The target was a DUF6699 domain-containing protein from the fungus Pleurotus, possibly a single domain of a longer chain. Its site combined exposed backbone and nonpolar side chains with several positive charges, and the binder was an 84-residue miniprotein. All structures and binding outcomes here were computed, and none was measured.

Target sequence: MSHIVLNPLLQYSQHDLPGGNRCRIKWDLRQPPCSSAQLIESDQTLSDTELAQHATHPPLNTLQIICGVLPFEWPIIAQNPTGVTIADVLQAIHQTVMVQIKQNEYDALSLKQRNRIAQIFDTRWRASLEPRTIWSFGVLRVDCLLNHTIFAGLTMTIEGTDACIVSLRRVN

Starting binder: MTKTLRFRIFEEKPLFNIEKGDSGNIQFFAEPVDSDEPVNLLISALEEDGEIDYQYLVNLNKKESFVIESVEIKDGILTVIVEE

Predicted structure:
């Protein structure tokens, strides 16, 4: 039986890890992963060697990452012909969520969702060092995560073949 | 407009600790109550202001999702009211 196993660094843990964490990688999705994602054990950014590790065993050339709190129209797909790496996974997540929402996409959200996202966006641009610039860029897909932008690990789907689910944690 | 979807649950795998601020994910292996074709489902939720806010019901086989209005699990039946 061929079984896909996630790299231990990426795995969501049902049990508390040191510091109450759920994953060995701690990372705010809003920040570039190569310069900001850290190991909880060392509080240091991941090394080039760690980032180059395969995300799965055996390696896959394509891995779908499902974020269940975002519309399914925004797929997160990591691709690498020599095997998807940890860096590829984190970059695919980051690149997907840091995209401006199109007006038709925003209008398709429920009133409840739009009200909550608007509050998140308002907080983000008012707190920015460049408020007018951030305001003019508008709402990003990541605003739909509300305050849940901390990477908390991946879990393979029940079938466990080429898709995984990302768990997120609220920012303090 | 809303519709009601009902599923007999065969297996569920909760992946959340909502009281700690994690996003809640529950995978189900289930089948629609009026069908014999099993499906893999994902329900996701966030915690806001002390309340669980369910977001989307995803059918992983058909690659489709629905905005959740409400969720109930009773006697092995998952009942989800969704917006259209």

Each step mutated the reference, the best design up to that point, and was judged against it.

## Step 1: V58H

Val58, on the binder's fourth strand, rested against the target's Phe72. For this binder, V58H was predicted to help binding, and the variant became the reference. Histidine lay against target Gly68 and hydrogen-bonded to the backbone of Gly68 and Leu70. Its ring nitrogens probably satisfied exposed peptide groups, as valine could not.

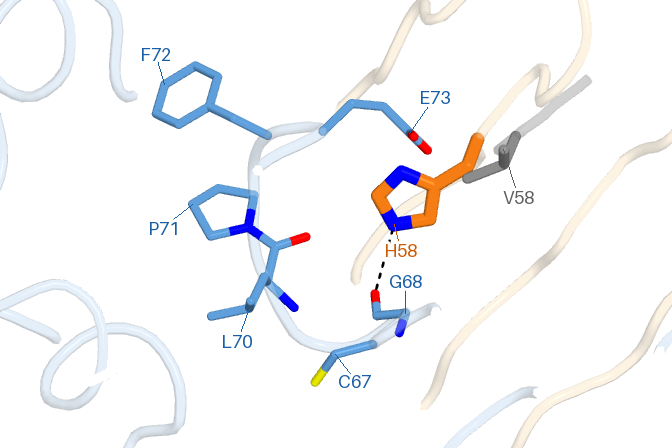
V58H beside target Gly68, Leu70 and Phe72, with the old side chain gray, the new one orange and the target blue. In every panel, a dashed line is a polar contact in that particular model; some don't hold up in repeat predictions, and the text doesn't count them.

## Step 2: S23I+N40F

The binder's loop residue Ser23 touched and hydrogen-bonded to target Leu168, while Asn40, on strand three, hydrogen-bonded to target Glu159. For binding to the target, the pair was computed to be beneficial, and both mutations were kept. Ile23 preserved the backbone pairing and reached target Val69 and His148, while Phe40 covered Ile158 and Glu159. Added nonpolar burial at either position could explain the gain.

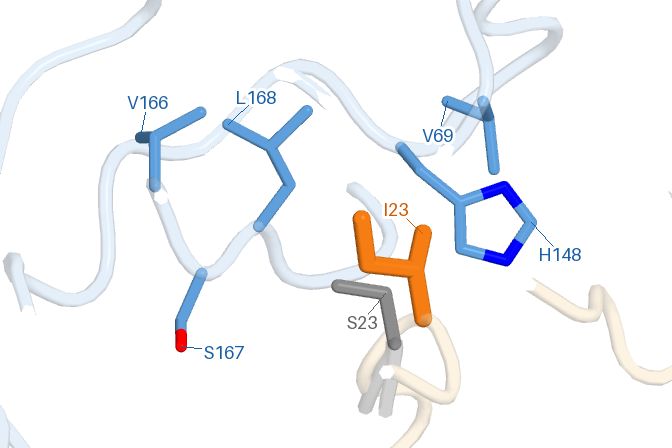
S23I near target Val69, His148 and Leu168.

## Step 3: D22N+I23M

In the same binder loop, Asp22 formed a salt bridge with target Arg169, and Ile23 met Val69, His148 and Leu168. In silico, the variant's affinity declined relative to the reference. Asn22 touched Arg169 without an opposing charge, and Met23 missed His148. Either loss may have mattered.

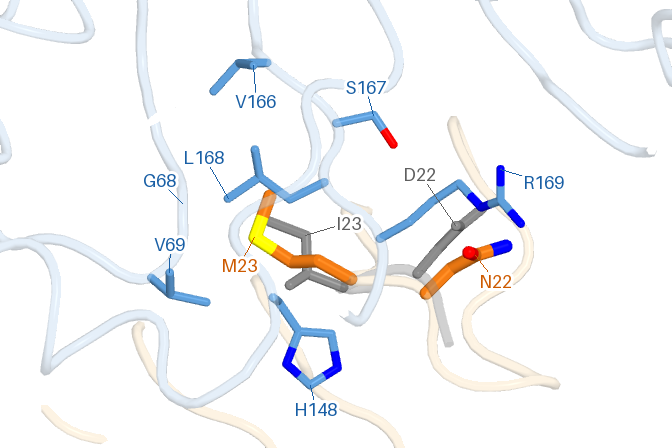
D22N+I23M near target Val69, His148, Leu168 and Arg169.

## Step 4: L15I+Y56R

The binder's loop residue Leu15 contacted target Thr155, and Tyr56, on strand four, lay across Val69, Leu70 and Pro71. Carrying both mutations, the design was probably a weaker binder than the reference. Ile15 found no lasting partner. Arg56 kept tyrosine's neighbors and bonded to the Val69 backbone, but a charged chain may suit this nonpolar patch less than a ring does.

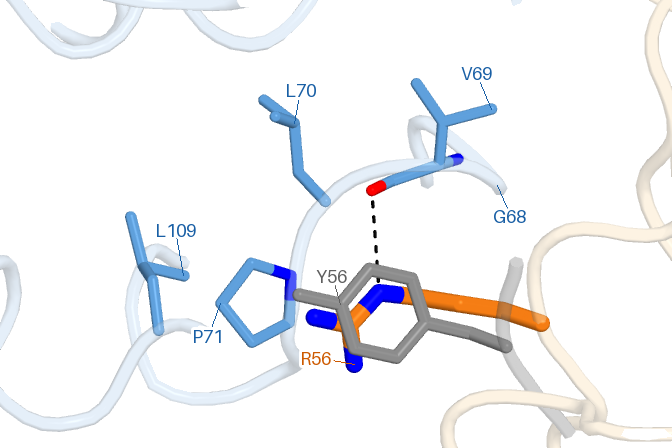
Y56R over target Val69, Leu70 and Pro71.

## Step 5: Q27F

Gln27, on the binder's second strand, touched target Thr157, Ile158 and Ile165 and hydrogen-bonded to the Ile158 backbone. Predicted binding was diminished by Q27F. The ring retained Thr157 and Ile158 but lost Ile165 and the hydrogen bond, suggesting that the amide's polar tip was useful even among nonpolar neighbors.

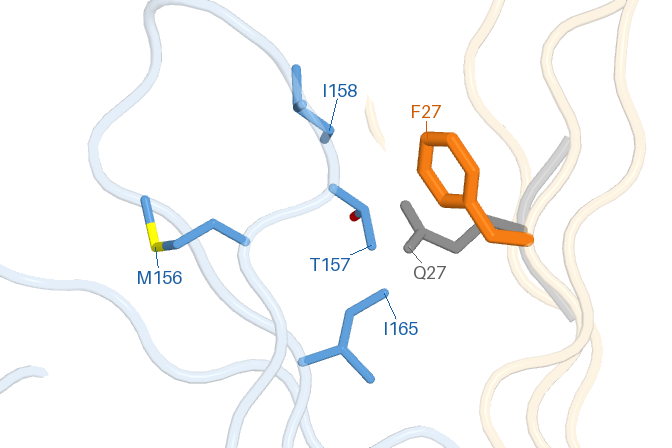
Q27F near target Thr157, Ile158 and Ile165.

## Step 6: E48R

Glu48, on the binder's third strand, leaned on target Arg116. In the model, E48R was roughly binding-neutral and was not adopted. Arg48 still touched Arg116 despite their like charges, perhaps because water screened the repulsion.

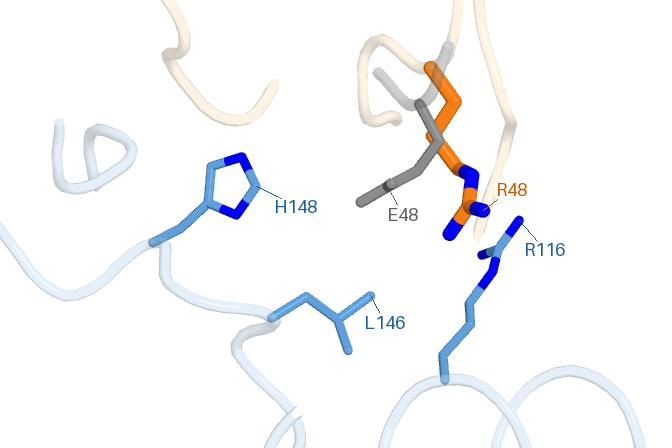
E48R beside target Arg116, Leu146 and His148.

## Step 7: K13Q+L46I

Lys13, on the binder's first strand, touched target Ile158, and Leu46, on the third, met Val69, Leu146 and His148. The pair was predicted to be beneficial and entered the reference. Gln13 only grazed the target, and Ile46 retained just Val69. However, binder Leu15 and Phe16 gained backbone hydrogen bonds with target Ser167 and Tyr12, respectively. That loop may have settled better, though neither mutation could be credited alone.

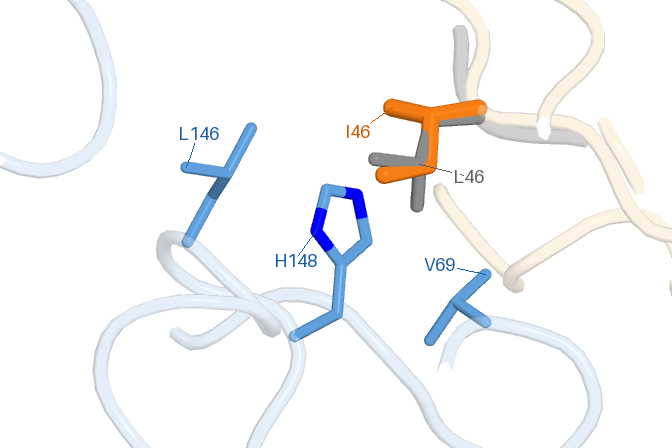
L46I near target Val69, Leu146 and His148.

## Step 8: G21D+Y56R

The binder's loop residue Gly21 paired backbone to backbone with target Arg170, while Tyr56 covered Val69 through Pro71. Computed affinity fell far below that of the reference. Asp21 kept the pairing and added a salt bridge to Arg170, and Arg56 again bonded to Val69. Elsewhere, binder Glu11 lost target Ile158, and binder Leu15 lost Thr155 and Ile165, possibly outweighing the new bonds.

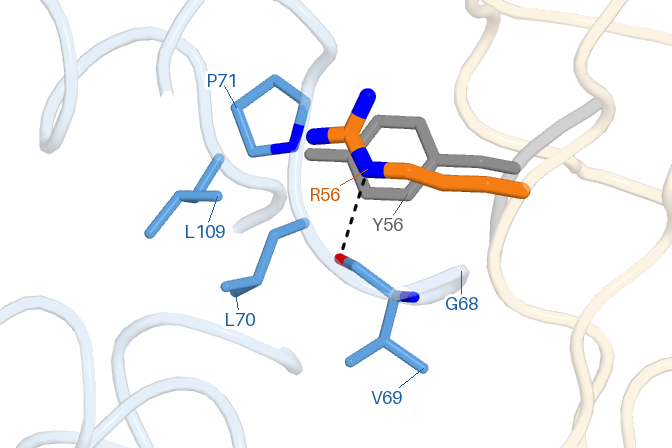
Y56R beside target Gly68, Val69, Leu70 and Pro71.

## Step 9: D22M+Y54E

Binder Asp22 was salt-bridged to target Arg169, whereas Tyr54, on strand four, had no persistent contact. With these mutations, the design was probably a much weaker binder. Met22 made no stable contact, Glu54 merely brushed target Lys112 and Gln113, and binder Glu11 and Leu15 lost contacts. Losing the salt bridge plausibly contributed.

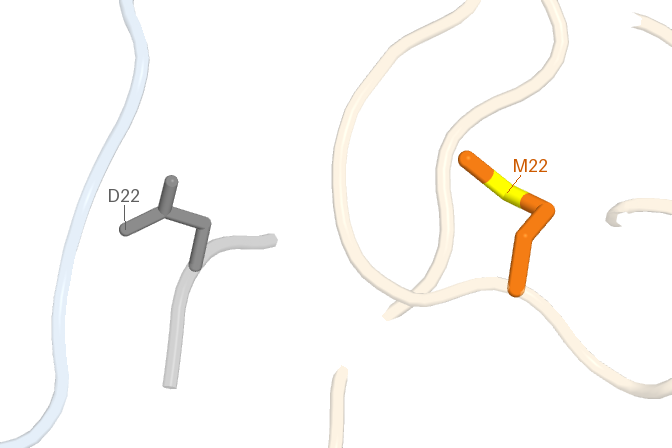
D22M with the old binder laid onto the new pose, where no target residue was near enough to draw.

## Step 10: S44A

Ser44, on the binder's third strand, sat against target Gly68 and Val69 and hydrogen-bonded to the Gly68 backbone. Predicted binding was sharply diminished by S44A. The variant could not be placed reliably on the target, so its contacts were unknown. Since only a hydroxyl was removed, that hydrogen bond was likely an anchor.

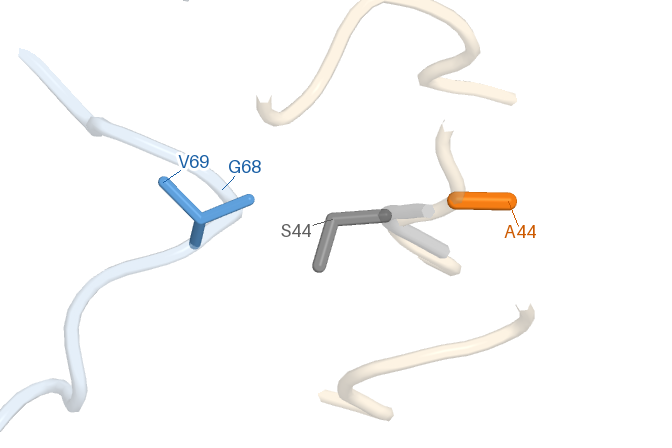
S44A laid onto the earlier design's pose, beside target Gly68 and Val69.

## Step 11: D22M+Y56R

Binder Asp22 paired with target Arg169, and Tyr56 rested on Val69 through Pro71. Together, the mutations were predicted to hinder binding severely. Met22 touched target Tyr12, Leu168 and Arg169, and Arg56 repeated its backbone bond. These apparently did not make up for the missing salt bridge, the missing ring or further losses at binder Glu11 and Leu15.

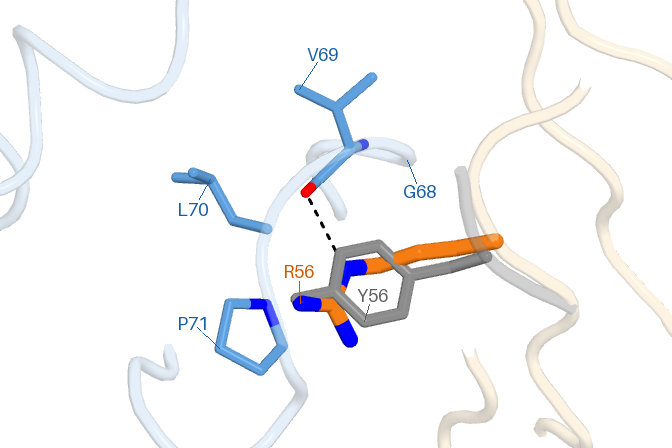
Y56R against target Gly68 through Pro71.

## Step 12: G21D+F40Y

Binder Gly21 bonded to the backbone of target Arg170, and Phe40 covered Ile158 and Glu159. For modelled binding, this pair was strongly detrimental. Asp21 kept the backbone bond, while Tyr40 added target Thr157 and a hydrogen bond to Ile158. These local contacts did not explain the decline, though binder Glu11 and Leu15 again lost packing.

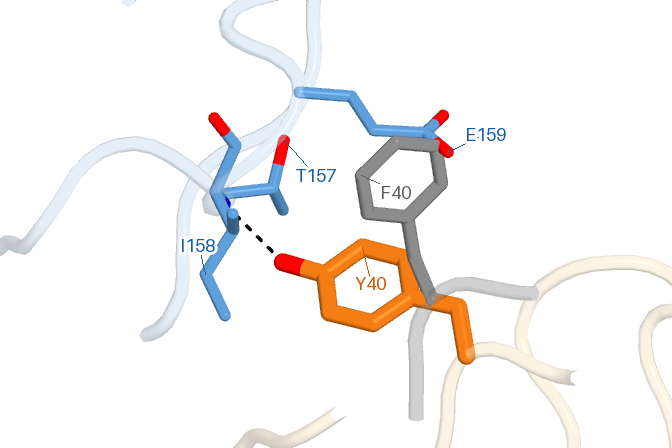
F40Y near target Thr157, Ile158 and Glu159.

## Step 13: D22M

Binder Asp22, the partner of target Arg169, was now changed alone. In silico, affinity declined relative to the reference. Met22 lay against target Leu168 and Arg169, while binder Glu11 and Leu15 lost contacts. Every replacement of Asp22 had removed the salt bridge, which suggested that packing could not substitute for charge here.

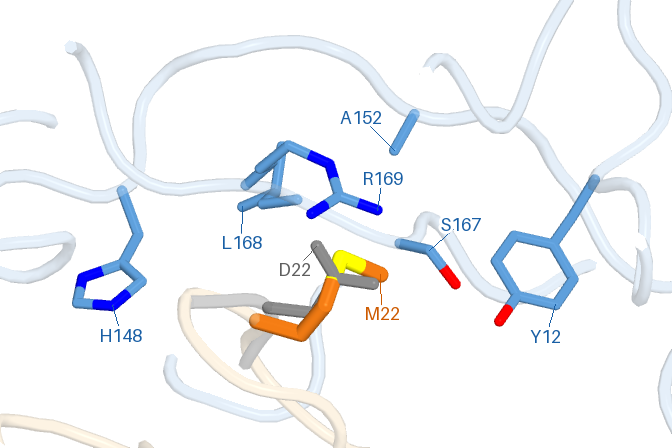
D22M near target Tyr12, Leu168 and Arg169.

## Step 14: L60I+S65D

The binder's loop residue Leu60 touched target Ile66 and Phe72, and Ser65, on strand five, hydrogen-bonded to the Phe72 backbone. The variant probably bound about as well as the reference and was not kept. Ile60 exchanged Phe72 for Thr157, while Asp65 retained the hydrogen bond and touched Pro71 and Phe72. The trades seemed to balance.

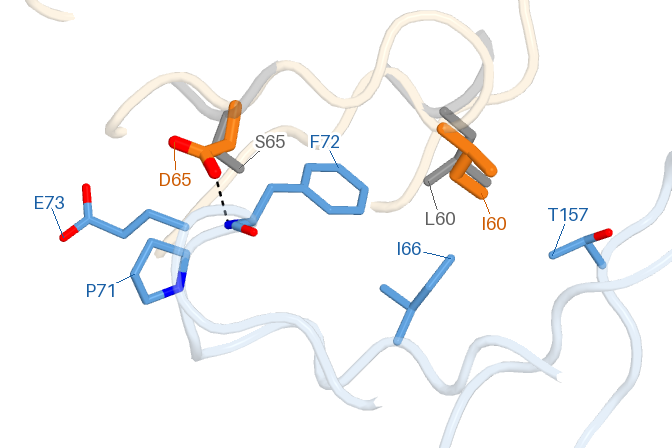
L60I+S65D near target Ile66, Pro71, Phe72 and Thr157.

## Step 15: K20V+E64P

The binder's loop residue Lys20 lay along target Arg169, and Glu64, on strand five, skimmed Phe72. Computed binding was greatly diminished by the pair. Neither new residue held a contact, and binder Glu11 and Leu15 lost packing. Valine may have been too short, or proline may have distorted the strand.

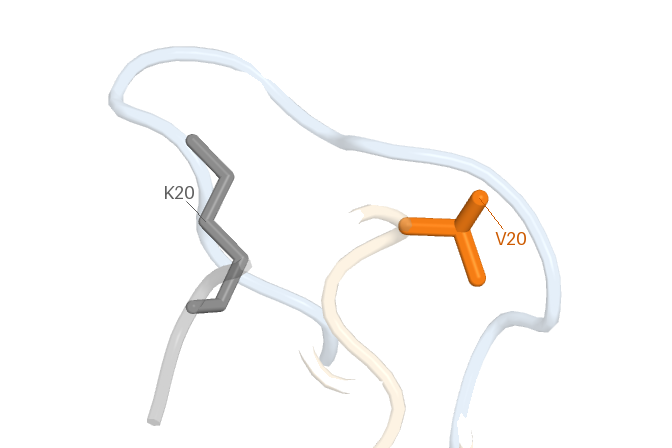
K20V with the old binder laid onto the new pose, no target residue being close enough to show.

## Step 16: G21D

Binder Gly21, the backbone partner of target Arg170, was now mutated alone. G21D was predicted to hinder binding greatly. Asp21 lost the pairing and scarcely reached target Arg169. The pairing had survived in steps 8 and 12, so the more consistent feature was lost packing at binder Glu11 and Leu15. Glycine probably permitted a loop shape that aspartate disfavored.

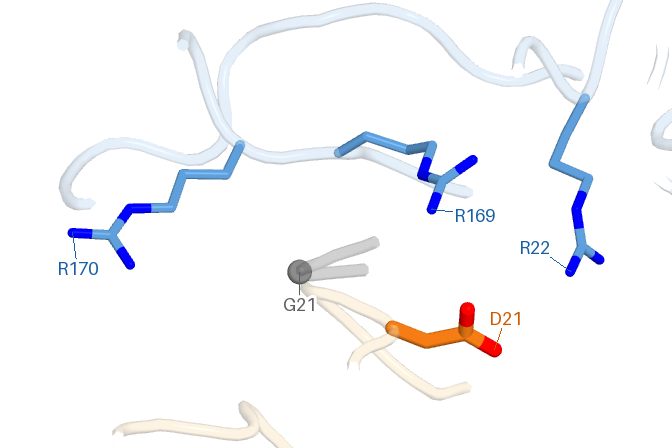
G21D near target Arg22, Arg169 and Arg170.

## Step 17: G21D+S65D

Binder Gly21 and Ser65 hydrogen-bonded to the backbones of target Arg170 and Phe72, respectively. In the prediction, the combination was highly detrimental. Both bonds disappeared, along with the same packing at Glu11 and Leu15. G21D had sufficed for a large decline, so the role of S65D remained unclear.

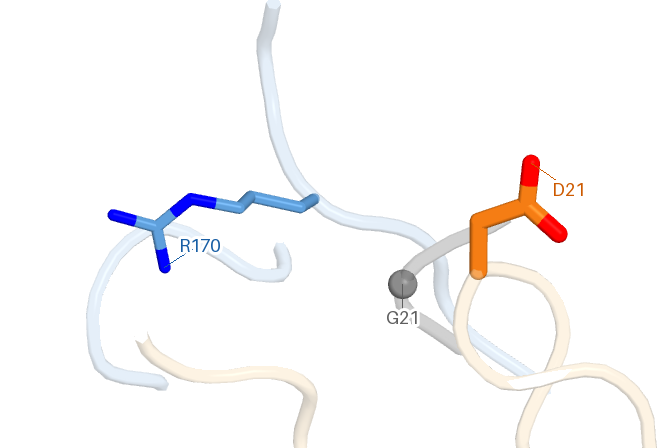
G21D beside target Arg170.

## The resulting design

The best design came from step 7 and carried K13Q+S23I+N40F+L46I+V58H. It was predicted to bind far better than the starting binder, with a confidently modelled interface.

Final binder: MTKTLRFRIFEEQPLFNIEKGDIGNIQFFAEPVDSDEPVFLLISAIEEDGEIDYQYLHNLNKKESFVIESVEIKDGILTVIVEE

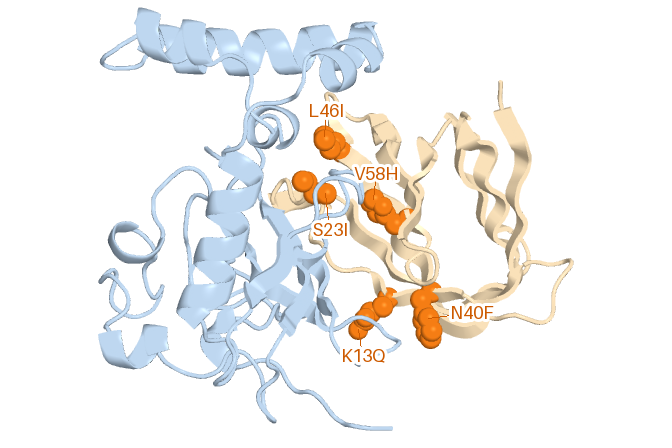
The final complex, with the target pale blue, the binder pale orange and the side chains that differ from the start as orange spheres.

The predictions favored polar binder side chains facing exposed target backbone: Ser44 at Gly68, His58 at Gly68 and Leu70, and Gln27 at Met156 and Ile158. Along target Leu168 to Arg170, they favored a binder loop with glycine at 21 and a negative charge at 22. Nonpolar packing came from binder Leu15, Ile23, Phe40, Ile46 and Tyr56, although these positions were only varied in pairs.

Binder position 48 tolerated charge reversal, and positions 60 and 65 tolerated the one joint change tried. The predictions argued against removing the hydroxyl at 44 or placing aspartate at 21, methionine at 22 or phenylalanine at 27, and less directly against arginine at 56. New local bonds were a poor guide when binder Glu11 and Leu15 lost their hold on target Ile158 and Ile165.